The starting design is an antibody Fv that sits against a VOC family protein from Actinomycetes.

Target sequence: MLCRDEGEIDAYWANLSHVPDSEQCGWCKDRFGISWQIIPENMADLTRRPEQIGVMMGQKKIVIEELENA

Starting design: VH: EVQLQQSGPELVKPGASVKISCKASGYGFTTANMNWMKQSPEKSLEWIGEINPRNGDTTDNQKFKAKATLTVDKSSSTAYMQLKSLTSEDSAVYYCARNAGLYWGQGTSVTVSS VL: DIVLTQSPASLAVSLGQRATISCRASESVILFGLDLLQWYQQKPGQPPKVLIYAADRLDSGVPARFSGSGSGTDFSLNIHPVEEDDIAMYFCQQISNKPFTFGGGTKLEIK

Co-folded model of the target and the binder:
């Protein structure tokens, strides 16, 4: 799932994420046990610096602002 | 400059608990997760887990889930790791690290008496 | 868990020559098109220090004689030319999937 902005990420995450313990790095699991990856279209731009990669690896839902501000 | 200052060495008896502190400075404490690593005397490294300092949420390596408890105190910019029910296999150097390993504390030696 | 196998466990190299350390992962470490494999140097009595992130990207302030290569599951750290300051332990680490895991380490010595 490639999302244009945080609003799309939030919407898909709210609808799909059902298993909190499975959440990591934009991955979530729905109520049927299917895994979904929900990430921004510009993820490559948000993971250029090592600080950004480190922040991303600590996220469950991807939060674009946290990556931009890393 | 980023600094992670850990508490001093611990010499403890089997069955005891210890709480290691990791005080952060030089960056926004809540901007990155704090990670904890174990380095055995034979130098092997293991990731214990991480904690989100904004809300206290953790992700633990299942191997250490019953051994280690991770906490934070935002007001002092300090992360803690408590190790319980210590045995000789817990003797190691323990590190805190920011951003999955970009910056490491100086390490805390824990020796469980022999 | 992703198992990282480093080789060799110990390496002795003459000053000015090339040292090559291998790290092989049991599964791909690619996430978002990045090879999330890091290399660390650890000198006695010190914490590990990151040299390379994302498999081939040099951390700020690390000498250009260090380089990383590889993709997916097969990675190398190169040191050329080797200097006395390079006597240390070297570790690889994957951060693509939790739990994050480390290679077993390689001791570099000067012969």

Numbering is sequential along each chain. Binder residues carry VH or VL, and the rest belong to the target. The structures here are all models, so every effect on binding is a prediction.

The Fv gathers around the target's helical stretch from P50 to G58. VH L102 and VL Y53 meet its beginning, while VL L31, L36 and F100 surround M57. To one side, VL F32 reaches the strand residues Q37 and I39, and elsewhere VH R54 forms a salt bridge with E66.

## VH A100G and VL F32H

VH A100 has no lasting contact, while VL F32 lies against C25, Q37, I39, M43 and M56. What happens with a glycine at the first position and a histidine at the second?

The mutant comes out ahead in the prediction and becomes the parent sequence. VL H32 keeps most of those neighbours, adds W27, and hydrogen-bonds to Q37 and the C25 backbone. A polar ring plausibly suits this partly polar patch, though the glycine, still without steady contact, may also contribute.

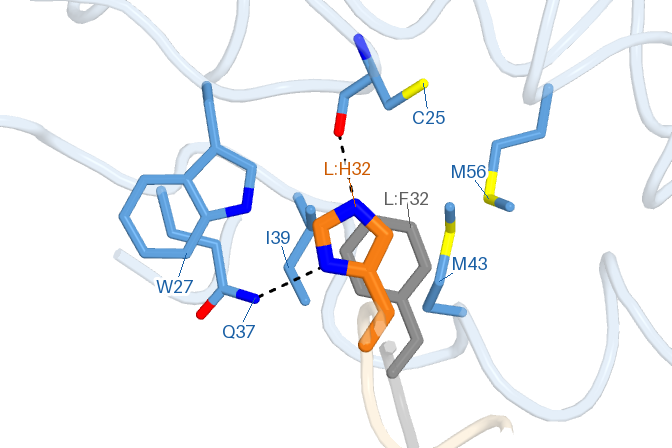
VL F32H by C25, W27, Q37, I39, M43 and M56, with the old side chain gray, the new one orange and the target blue. Dashes in these pictures mark polar contacts in a single prediction; the text goes by what most predictions agree on, which may be fewer bonds.

## VH R54T and VL L36A

In the new parent sequence, VH R54 only grazes E66 and VL L36 rests on M57. Can both be shortened?

This pair underperforms badly in silico, and the model cannot place it reliably. Losing a charge or a hydrophobic contact could be responsible, but the two cannot be separated.

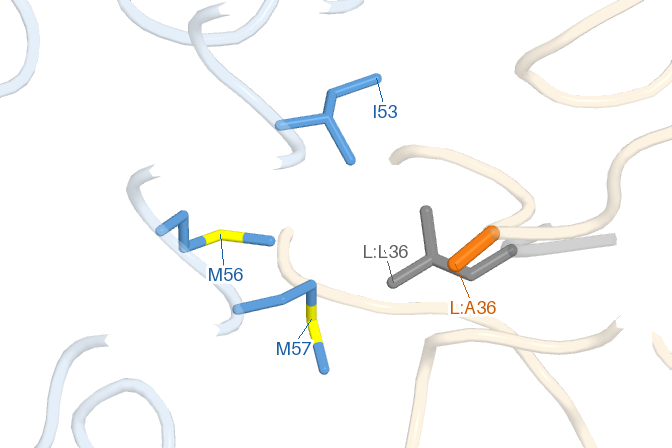
VL L36A near I53, M56 and M57, with the mutant laid onto the parent's pose.

## VH L102N

VH L102, in CDR-H3, leans on P50 and E51. How does a polar side chain of similar size fare?

The prediction comes out about level, so the parent sequence stays. Asparagine only brushes those residues, while VH N99 gains a hydrogen bond to the G54 backbone, perhaps in compensation.

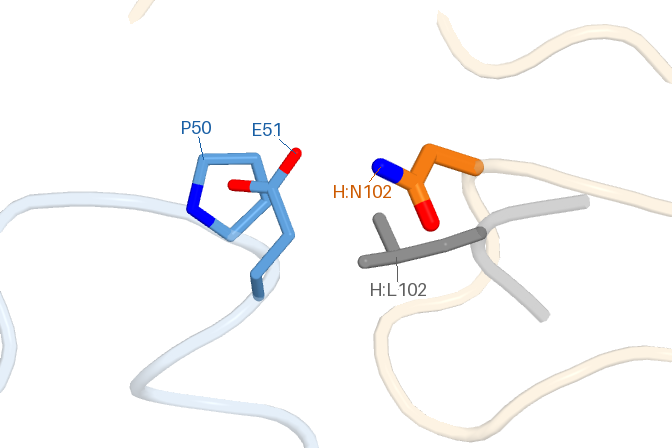
VH L102N beside P50 and E51.

## VH L102V and VL H32Q

VH L102 covers P50 and E51, and VL H32 combines ring contacts with two hydrogen bonds. Will valine and glutamine serve?

They come out behind in the prediction. Valine reaches only P50. Glutamine preserves both hydrogen bonds but loses W27, I39 and M43, suggesting that the ring's broad surface matters too.

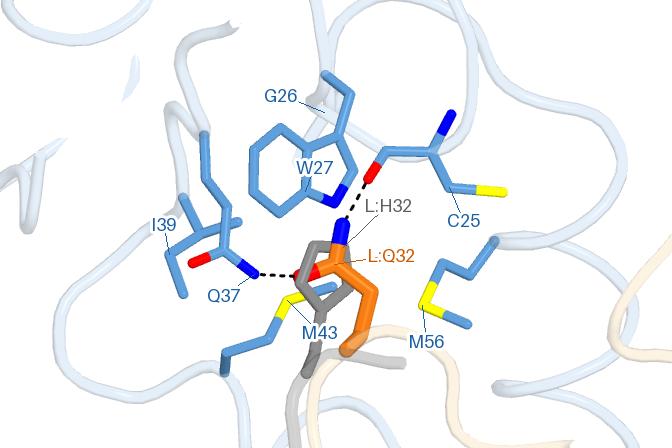
VL H32Q with C25, G26, W27, Q37, I39, M43 and M56.

## VL Y53R and VL N97K

The framework residue VL Y53 bonds to the R48 backbone and lies across P50 and I53, while VL N97 hydrogen-bonds to Q24. What do two positive charges do here?

In silico the mutant underperforms by a wide margin, with no trustworthy binding pose. Arginine might be unwelcome near R48 and R49, but that is conjecture, and the lysine could equally be at fault.

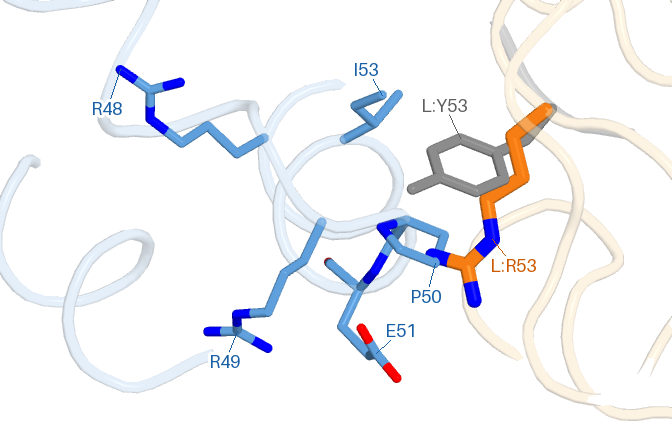
VL Y53R near R48, R49, P50, E51 and I53, with the mutant laid onto the parent's pose.

## VH R98L and VL I95V

VH R98 just reaches E51, and VL I95 skims I53 and M57. Do such light contacts matter?

The prediction puts this mutant behind. Valine settles against M57, but leucine finds no steady partner. Removing a positive charge near E51 is a possible cause, although neither mutation is tested alone.

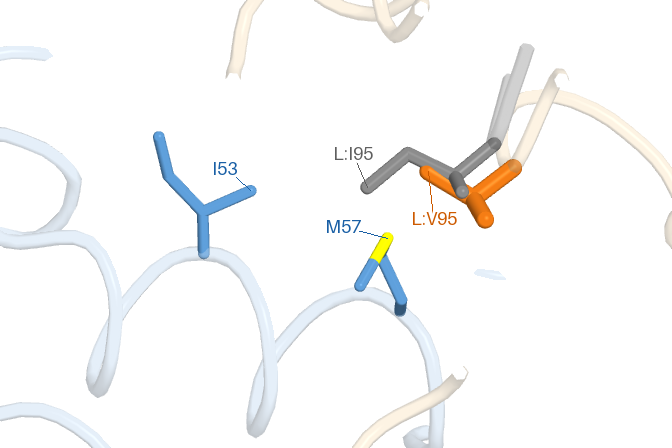
VL I95V beside I53 and M57.

## VL L36V and VL K98M

Both original residues engage M57, VL L36 through nonpolar contact and VL K98 through a backbone hydrogen bond. How do valine and methionine compare?

They come out far behind in the prediction. Valine merely grazes I53, and methionine, lacking lysine's hydrogen-bond donor, lies against Q24. Giving up both holds on M57 may explain the drop.

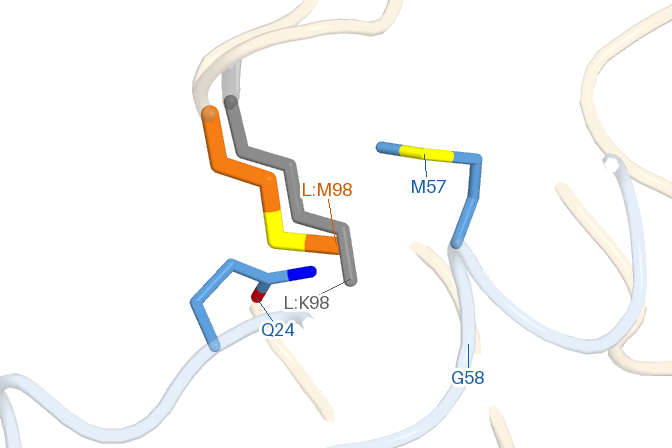
VL K98M near Q24, M57 and G58.

## VH L102V

VH L102 still touches P50 and E51. What does valine do there on its own?

It runs about even with the parent sequence, which is retained. Valine keeps P50, and VH N99 again bonds to the G54 backbone. This points to VL H32Q as the likelier liability in the earlier pairing.

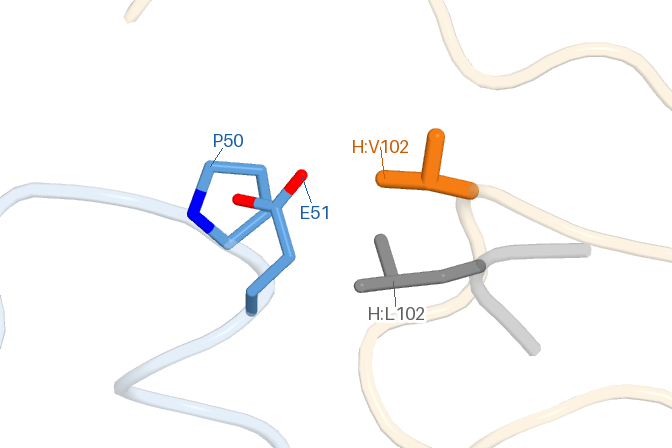
VH L102V beside P50 and E51.

## VL L34S

VL L34, in CDR-L1, nestles against T47 and I53. Is a small polar residue enough?

Serine underperforms in silico. It holds neither contact, probably because it is too short to span this largely nonpolar surface.

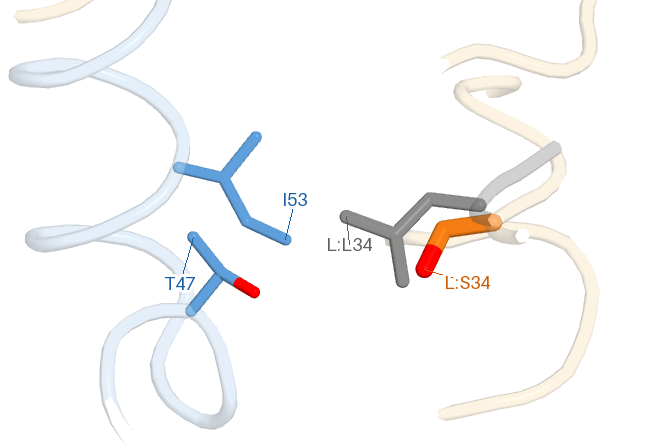
VL L34S near T47 and I53.

## VH A32L

VH A32, in CDR-H1, makes no regular contact with the target. What changes with a longer hydrophobic side chain?

Leucine outperforms alanine in silico and joins the parent sequence. It reaches G54 and V55, and VH N99 gains the bond to the G54 backbone. Glycine leaves the helix surface open, so leucine likely fills space that alanine could not.

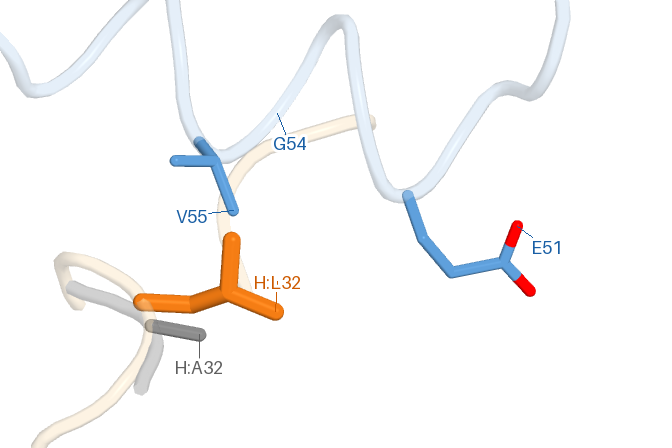
VH A32L with E51, G54 and V55.

## VL L31Y

VL L31 now sits against C25. What about a large aromatic ring in its place?

The mutant comes out behind in the prediction. Tyrosine adds W27 and M56, yet VL K98 loses its bond to the M57 backbone. The extra bulk may shift the fit, though the contacts alone do not settle why it suffers.

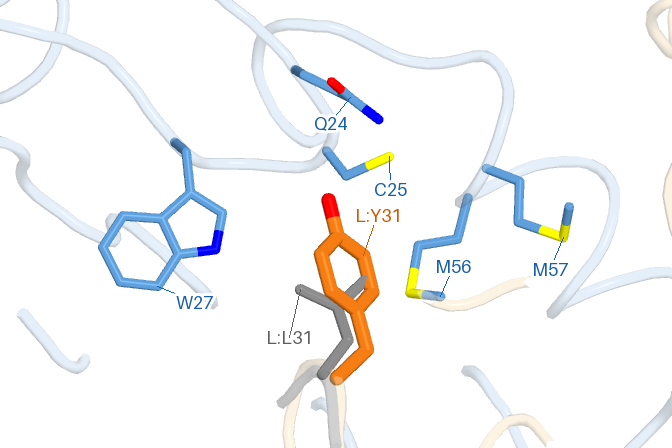
VL L31Y among Q24, C25, W27, M56 and M57.

## VH L102D and VL H32F

VH L102 touches P50, and VL H32 holds Q37 and the C25 backbone by hydrogen bonds. How does an aspartate fare alongside the original phenylalanine?

The pair underperforms heavily in silico. Aspartate puts a negative charge close to E51, phenylalanine cannot make either hydrogen bond, and VH L32 and N99 lose interactions with G54. Repulsion and the missing bonds probably both count.

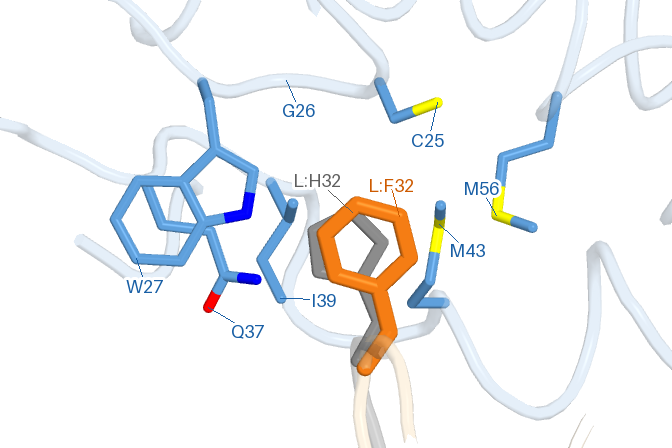
VL H32F with C25, G26, W27, Q37, I39, M43 and M56.

## VH G101F and VH L102N

VH G101 has no persistent contact, and its neighbour VH L102 rests on P50. What follows from changing both?

This mutant comes out ahead in the prediction, and both mutations enter the parent sequence. Asparagine keeps P50 and hydrogen-bonds to E51, while VH R98 gains a salt bridge to E51 and VL Y53 reaches R49. VL K98 loses its bond to the M57 backbone.

Phenylalanine only brushes M57. Since asparagine alone made little difference in an earlier parent, replacing the flexible glycine may help arrange the loop, but the credit belongs to the pair.

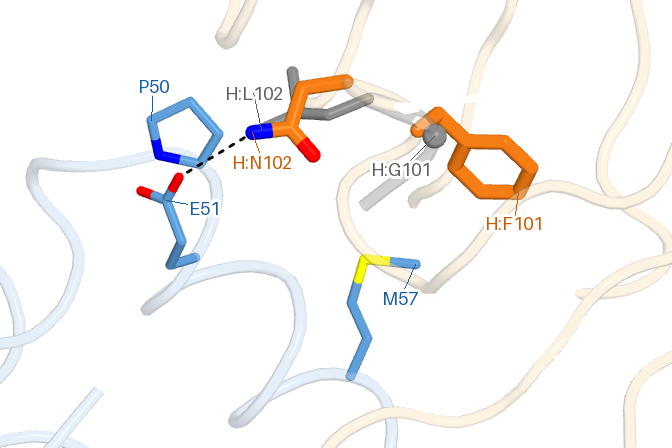
VH G101F and VH L102N with P50, E51 and M57.

## VH G100K and VL K98L

VH G100 lies just within reach of P50 and G54, and VL K98 lightly touches Q24 and M57. Is there room for lysine and leucine, respectively?

The prediction leaves them far behind. Lysine meets P50 and leucine meets Q24, but VH R98 loses its salt bridge, VH N99 its G54 bond and VH N102 its P50 contact. A long side chain may be pushing CDR-H3 off the helix.

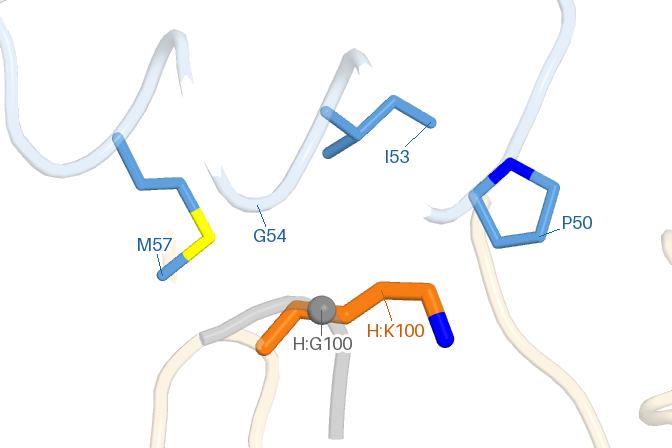
VH G100K near P50, I53, G54 and M57.

## VL K98S

VL K98 has only those glancing contacts with Q24 and M57. What if it alone shrinks to serine?

The predicted result is essentially unchanged, and the parent sequence stands. Serine keeps no steady contact, so this lysine appears dispensable by now. That makes VH G100K the stronger suspect in the previous mutant.

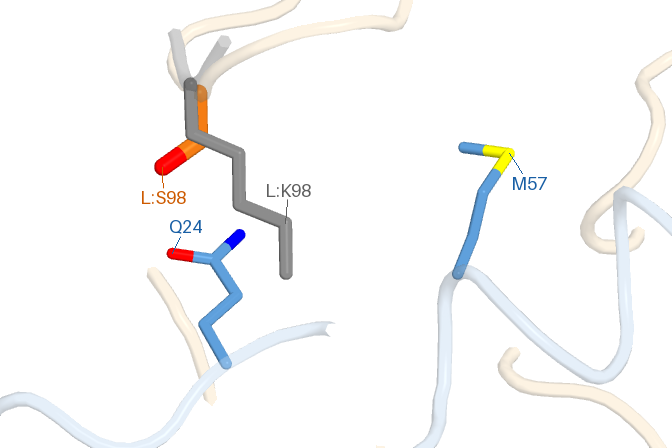
VL K98S near Q24 and M57.

## VH N99Q and VL Y53V

VH N99 bonds to the G54 backbone and touches G54 and M57. VL Y53 bonds to the R48 backbone and covers R49, P50 and I53. Can glutamine and valine stand in?

The mutant underperforms sharply in silico. Glutamine retains only contact with G54, and valine only with P50. Both backbone hydrogen bonds vanish, a likely cost that cannot be divided between the mutations.

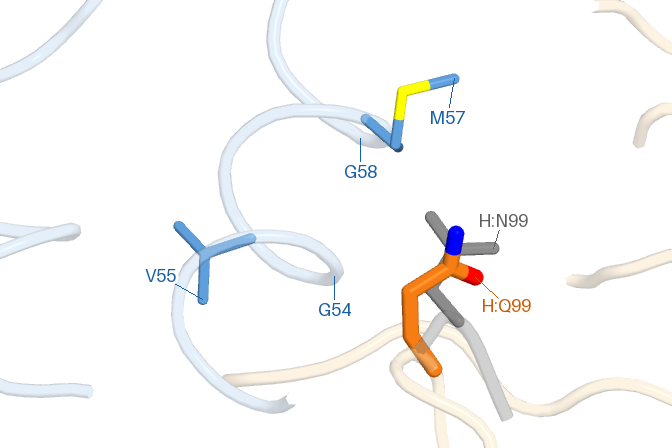
VH N99Q with G54, V55, M57 and G58.

## What the target wants

The best design carries VH A32L, A100G, G101F and L102N together with VL F32H. It comes out far ahead of the start in the prediction, with a confidently modelled interface.

Final design: VH: EVQLQQSGPELVKPGASVKISCKASGYGFTTLNMNWMKQSPEKSLEWIGEINPRNGDTTDNQKFKAKATLTVDKSSSTAYMQLKSLTSEDSAVYYCARNGFNYWGQGTSVTVSS VL: DIVLTQSPASLAVSLGQRATISCRASESVILHGLDLLQWYQQKPGQPPKVLIYAADRLDSGVPARFSGSGSGTDFSLNIHPVEEDDIAMYFCQQISNKPFTFGGGTKLEIK

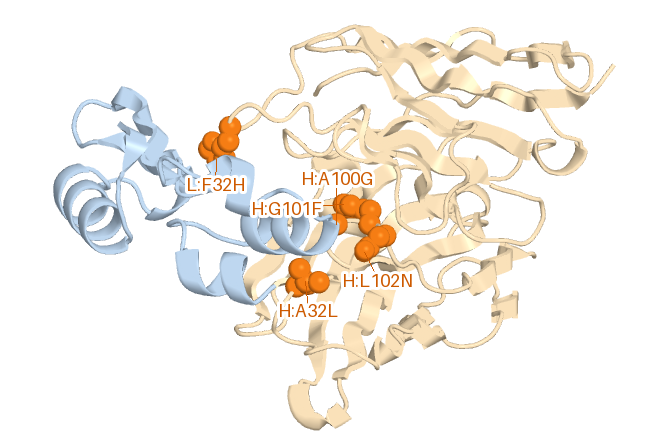
The whole final complex, with the target pale blue, the binder pale orange and side chains that differ from the start as orange spheres.

The predictions favor hydrophobic cover along the helix and the loop before it: VH L32 over G54 and V55, VL L34 on T47, VL L36 on I53, and VL I95 and F100 on M57. They also favor side chains that supply both surface contact and hydrogen bonds, namely histidine at VL 32, tyrosine at VL 53 and asparagine at VH 99. VL R57 adds bonds to the T47 and R48 backbone.

The acidic residues are best met with positive or neutral polar partners, VH R98 and N102 for E51 and VH R54 for E66. VH 102 tolerates several uncharged residues, with asparagine favored alongside VH F101, and VL 98 accepts serine.

The models argue against shrinking VL L34 or putting tyrosine at VL 31. Less certainly, because the evidence comes from paired mutations, they discourage shortening VL L36, removing the ring at VL 32 or VL 53, placing a long side chain at VH 100, and bringing a negative charge near E51.